Scientist: The starting design is a 69-residue minibinder against Endophilin-A from Ecdysozoa.

Target sequence: MGGAEGTRLDVDFMEMERKTDVTNELVEELQVKTKEFLQPNPTARAKMAAVKGISKLSGQAKSNTYPQPEGLLADCMLTYGKKLGEDTSVFAQALVEFGEALRQMADVKYSLDDNIKQNFLEPLHHLQTKDLKEVMHHRKKLQGRRLDFDCKRRQKAKDDEIRGAEEKFEESMHLAQGHVQLARK

Starting binder sequence: MSKEELKKEIKKALREVAKEGVKETKEAIKEVKKTDNLEEKYKIYIEARPSFRDKILIMFIILLIAYKN

Modelled complex:
């Protein structure tokens, strides 16, 4: 009962388990790497998380945007370019123009980052927390049933070994008893 | 090239790099919205970052030229 068909089922389940494990690892890694892509500064990520928590408590969930390093750089360039006086040198004018240009690029990059959060991270998180969690739950149930089945199979093999030894012992006793009776005649 | 001509060329160059950067990023947003395939969305996101970085590097080169003069 479980010969070749049982072995083939085990291989198919093992391959499915491997693919599911790789997929779960991939989903986790993608979430981590995408969050780092959106904001590589861990201090800024921590500040963002704290701001979102406070906003939720106040009932005004305003923004879930990351601080933009490009925007911060643009502000710096504009500030110091203007402090130097943008008409005083080619360099001072370049700082102001750099700042303005970078601000435009930062604003559009912010829109792209927001799209990444809504259209990639949200579906990926949903996949991880609902879909894959359900698959892993069912897999754990199957794994437990497989282990229980293997334990019962192993116990049956032990019983067969004991029965075989008993049969050999009884055969030897039977032969010895026959010889004793023959000797009495 | 005069100082005033150099200022004008630097201003023009920085504005052109910014225009191209904005255009490319907006195109990436449009492409992301057109597809429902998460794999293609991911590819678009990954490809957009090196192009953005390259444009910032070009802007720094322009700034260095301005500094030298």

How does it sit?

Colleague: Its two helices lie along a mostly helical face of the target. Binder L14, M59 and L63 gather around target F98, while binder R15 forms a salt bridge with target E97. Further along, binder L38, K41 and Y42 meet target N119, F120 and P123. All structures and binding effects here are computed estimates that only experiments could confirm.

Scientist: The first trial is Y42P, in the binder's second helix, where tyrosine rests against target F120. What happens?

Colleague: Predicted affinity increases, so Y42P is carried forward. Proline still touches F120, and binder R49 no longer lies near the like charge of target K109. A small shift in the helix may relieve that repulsion.

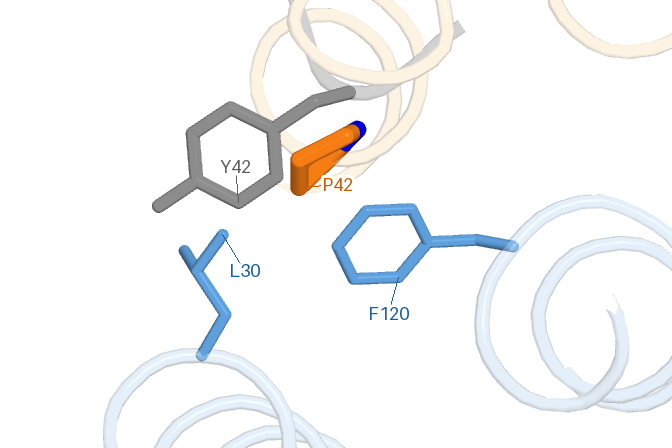
Y42P near target L30 and F120, with the old side chain gray, the new one orange and target residues blue. Only one of the repeated predictions is pictured each time, with dashes for its possible hydrogen bonds; the text follows the consensus of the predictions, so the two can differ.

Scientist: What about K41E next door, where lysine lies against target N119 and F120?

Colleague: It underperforms badly in silico, with no reliable bound arrangement. Glutamate reverses the charge and offers a shorter hydrocarbon stretch to lay against F120; either could matter.

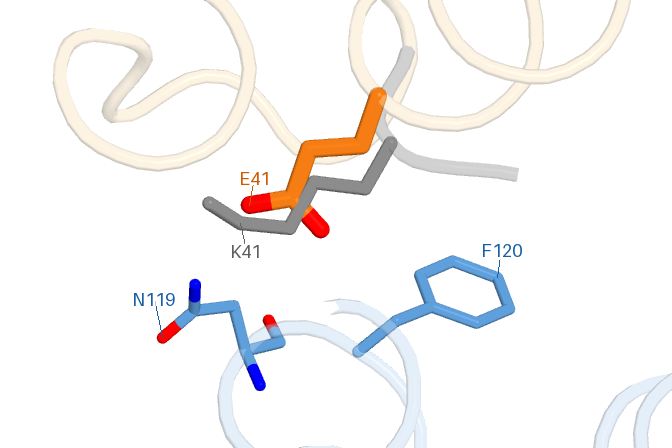
K41E beside target N119 and F120.

Scientist: Binder F60, in the second helix, reaches target L73, M77 and F98. How does F60M fare?

Colleague: The modelled interface deteriorates, so phenylalanine stays. Methionine touches only F98, though it is unclear whether the lost reach or its greater flexibility is responsible.

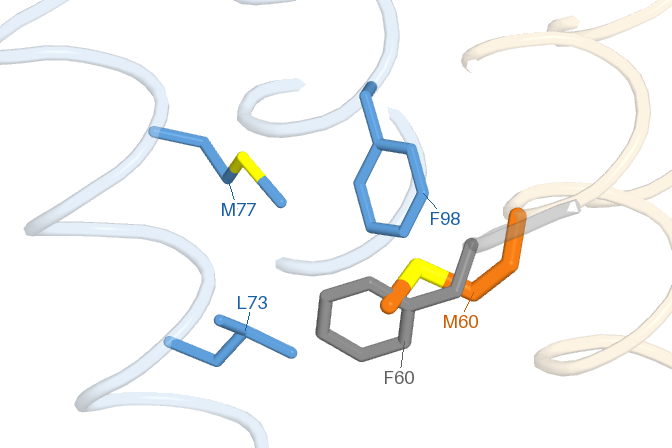
F60M with target L73, M77 and F98.

Scientist: Take R49K/L63Y. The arginine touches target F37 and hydrogen-bonds to its backbone, and the leucine nestles among target F91, A94, L95 and F98.

Colleague: The pair is predicted to impair binding severely, leaving the placement uncertain. Lysine may lose the hydrogen bond, or tyrosine may crowd a nonpolar pocket.

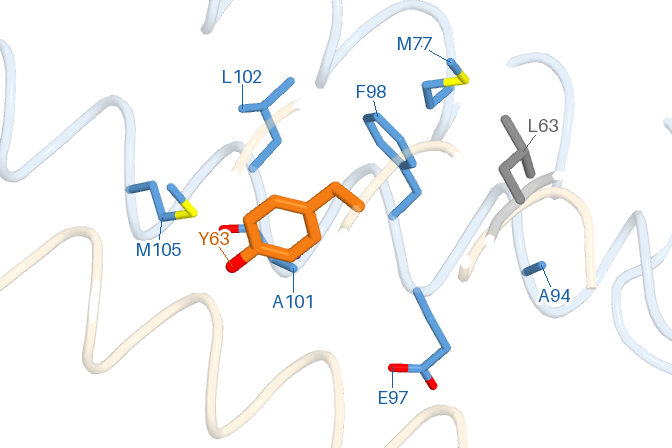
L63Y laid onto the earlier pose, near target M77, A94 and F98.

Scientist: And V22I/K34E, in the first helix? The valine contacts target Q104, M105 and V108, while the lysine has no lasting partner.

Colleague: This outperforms the best design so far in silico, and both mutations are kept. I22 has the same neighbours, and E34 also stays clear of the target. Isoleucine's extra carbon may fit more snugly, but the charge change could contribute too.

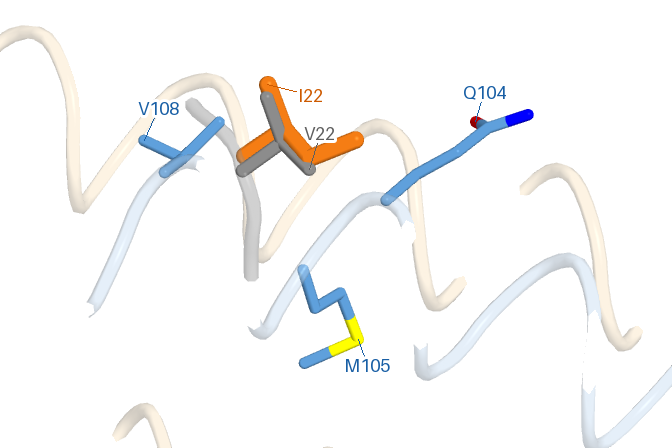
V22I against target Q104, M105 and V108.

Scientist: In F52L/M59I, the phenylalanine touches target E70, M105 and K109, and the methionine touches target F98, A101 and L102. What follows?

Colleague: Predicted affinity decreases sharply, and no convincing complex emerges. Both replacements are hydrophobic, which suggests that shape matters: leucine lacks the broad ring, and isoleucine is shorter and stiffer than methionine.

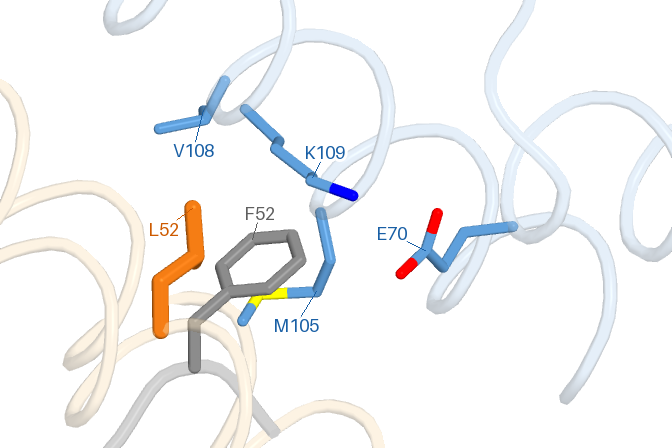
F52L near target E70, M105 and K109.

Scientist: How about K7I/L38A? Binder K7 meets target V90 and Q93, while L38, at the opposite end of the interface, covers target F120 and P123.

Colleague: The modelled interface deteriorates greatly, with no trustworthy pose. Alanine may leave F120 uncovered, or isoleucine may suit the polar edge near Q93 poorly.

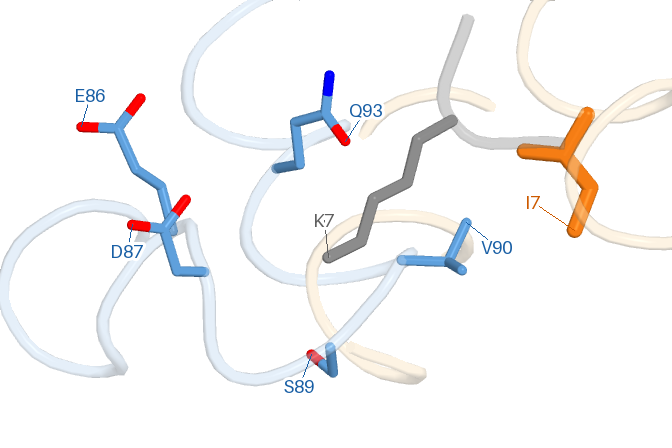
K7I laid onto the earlier pose, near target V90 and Q93.

Scientist: L38M/F52P changes that same leucine and the ring beside target M105 and K109. Where does that lead?

Colleague: To a large decrease in predicted affinity and an unresolved binding mode. Proline removes the ring and could kink the middle of the helix, though L38M may share the blame.

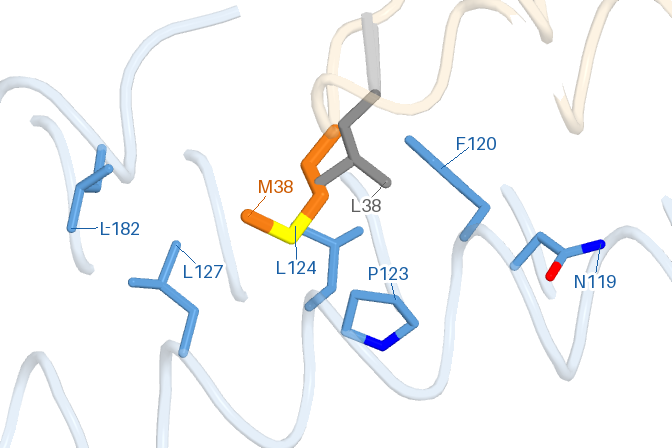
L38M near target N119, F120 and P123.

Scientist: Consider K41L/M59V, replacing the lysine on target N119 and F120 and the methionine on target F98, A101 and L102.

Colleague: It underperforms by a wide margin in silico and finds no dependable position. Both sites may need long, flexible side chains, which would fit K41E and F52L/M59I as well.

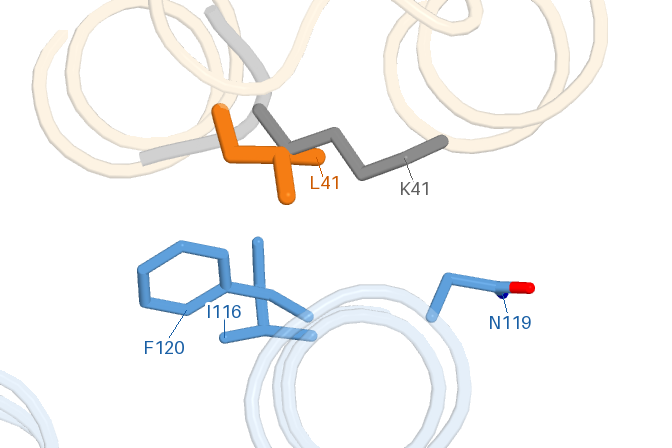
K41L laid onto the earlier pose, beside target I116, N119 and F120.

Scientist: Binder L14, in the first helix, sits against target E97 and F98. What does L14R do?

Colleague: It is predicted to impair binding heavily, and the pose becomes uncertain. Although E97 offers an opposite charge, burying arginine beside F98 probably costs too much.

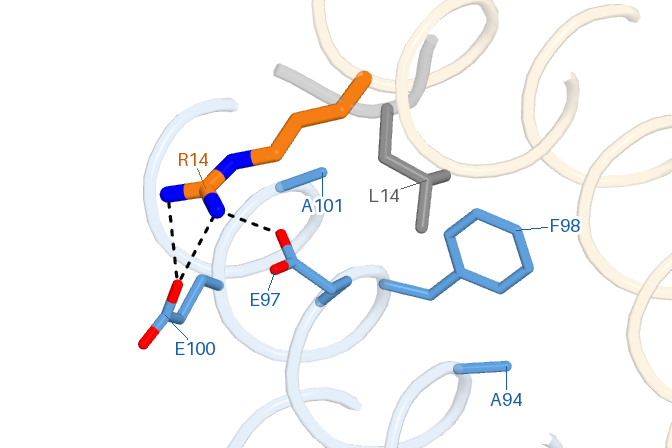
L14R near target E97 and F98.

Scientist: And L14K, at that same contact with E97 and F98?

Colleague: Again predicted affinity decreases steeply, without a credible docking. The site appears to want nonpolar packing rather than a positive charge.

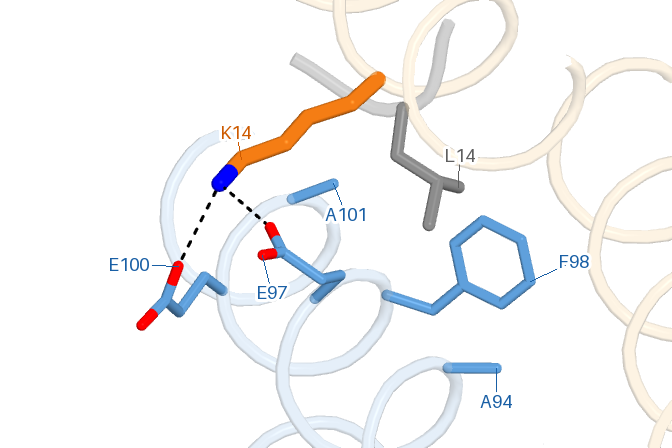
L14K near target E97 and F98.

Scientist: Next is I56L/F60A. The isoleucine touches target L102, and the phenylalanine spans target L73, M77 and F98.

Colleague: Predicted affinity is essentially unchanged, so neither is adopted. L56 retains L102, while A60 only grazes F98. The ring therefore seems dispensable, unless L56 compensates; lost contacts alone do not explain the F60M result.

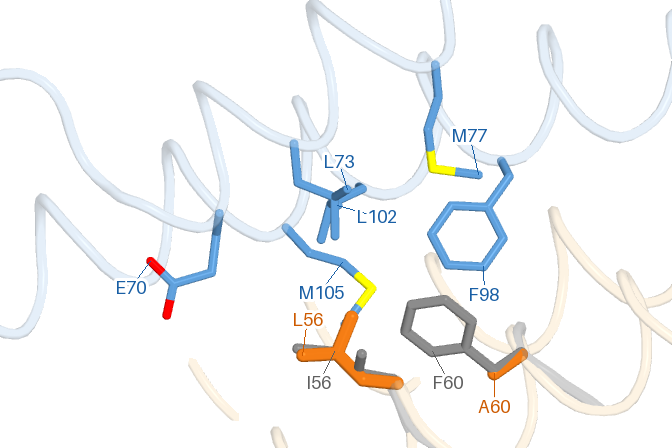
I56L/F60A with target L73, M77, F98 and L102.

Scientist: What of G21Y/V32I, in the first helix? The glycine scarcely reaches target M105, and the valine contacts target I116.

Colleague: The modelled interface improves greatly, and both join the best design so far. Y21 lies across target M105, V108 and K109, while I32 stays on I116. Binder I29 gains target N115, F52 gains L102 and M59 gains M105, although some contacts disappear, including binder I22 with M105. Tyrosine plausibly fills an empty space, but its effect is not separated from that of V32I.

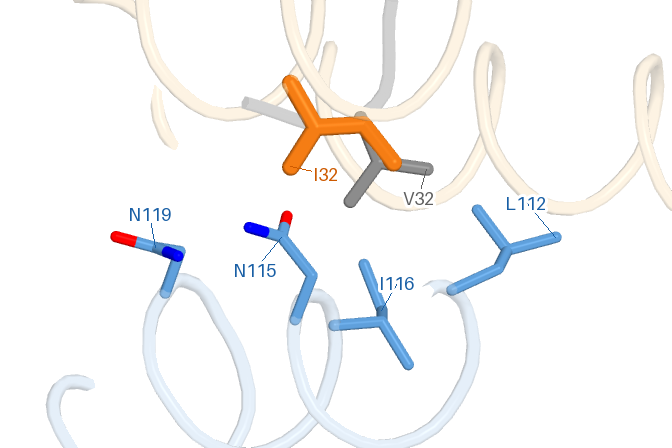
V32I near target L112, N115 and I116.

Scientist: Binder K19, in the same helix, has no stable contact with the target. How does K19R compare?

Colleague: It performs about equally in silico and is not kept. Arginine finds no steady partner either, and the charge is conserved.

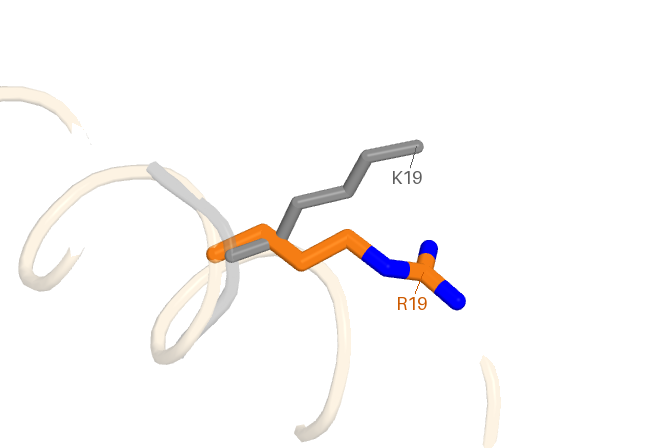
K19R, with no target residue close enough to draw.

Scientist: Then L38N/F52I? Binder L38 now rests on target F120, and F52 on target E70, L102, M105 and K109.

Colleague: Predicted affinity decreases markedly. N38 merely brushes target N119, F120 and P123, and I52 loses L102. Binder Y21, I29 and I32 also shed contacts. Polar asparagine and the missing ring may both loosen the fit.

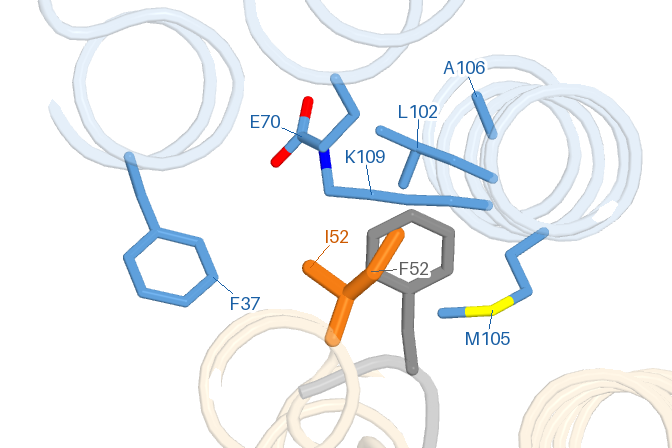
F52I among target E70, L102, M105 and K109.

Scientist: Y21V/F52Y alters the tyrosine on target M105, V108 and K109 together with that phenylalanine, which shares M105 and K109. What is the effect?

Colleague: It is predicted to impair binding substantially. V21 retains only M105. Y52 gains a hydrogen bond to the M105 backbone but loses L102. The new bond apparently cannot offset the reduced packing, though either mutation could dominate.

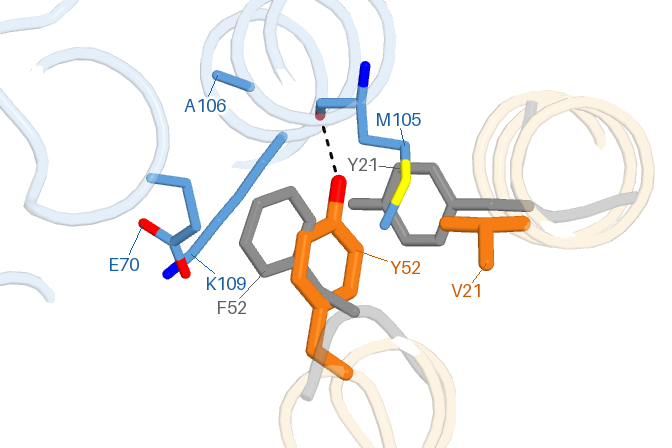
Y21V/F52Y near target E70, M105 and K109, with the old binder laid onto the new pose.

Scientist: How does K33R/A66L fare? The lysine, in the first helix, touches target N115, and the alanine, in the second, touches target V90.

Colleague: It underperforms in silico. R33 only skims target N115 and N119, while L66 remains on V90. Binder K7 gains a hydrogen bond to target Q93, but binder L6, I10 and L63 lose target V90, A94 and L95, respectively. Leucine's bulk may wedge that end apart, though R33 could also matter.

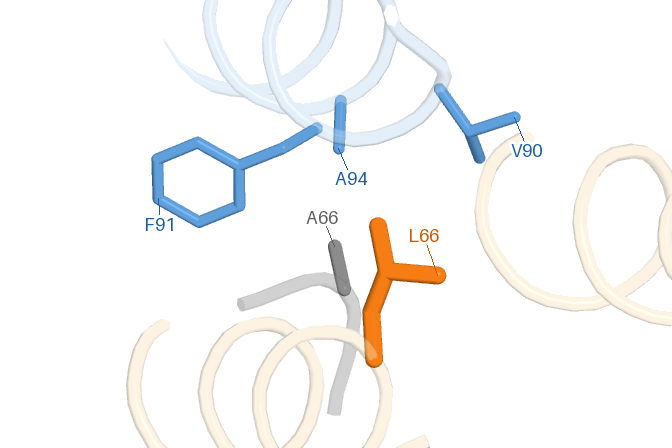
A66L beside target V90, F91 and A94.

Scientist: Which design comes out best overall?

Colleague: The one carrying G21Y/V22I/V32I/K34E/Y42P, which far outperforms the start in silico and has a confidently modelled interface.

Final binder sequence: MSKEELKKEIKKALREVAKEYIKETKEAIKEIKETDNLEEKPKIYIEARPSFRDKILIMFIILLIAYKN

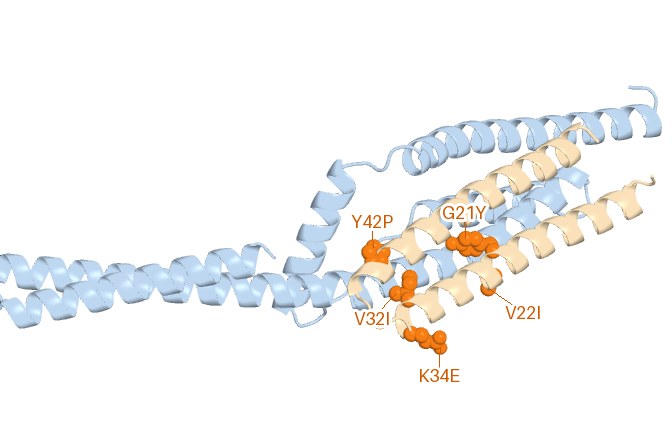
The final complex, with the target pale blue, the binder pale orange and the mutated side chains as orange spheres.

Scientist: So what does this target want from a binder?

Colleague: The predictions favor close nonpolar packing along its helices. Around target F98, that means leucine at binder positions 14 and 63 and flexible methionine at 59, with R15 pairing with target E97 alongside. Around target M105, V108 and K109, they favor aromatic rings, Y21 and F52, with I22 nearby. Toward target I116 and F120, they favor binder I32, L38, a long lysine at 41 and proline at 42. Binder position 19 tolerates arginine, and 60 can shrink to alanine alongside I56L.

They disfavor positive charge at binder position 14, glutamate at 41 and methionine at 60. From paired mutations, and so less certainly, they also argue against replacing L38 or F52, shrinking Y21, branching at 59, and adding bulk at 63 or 66.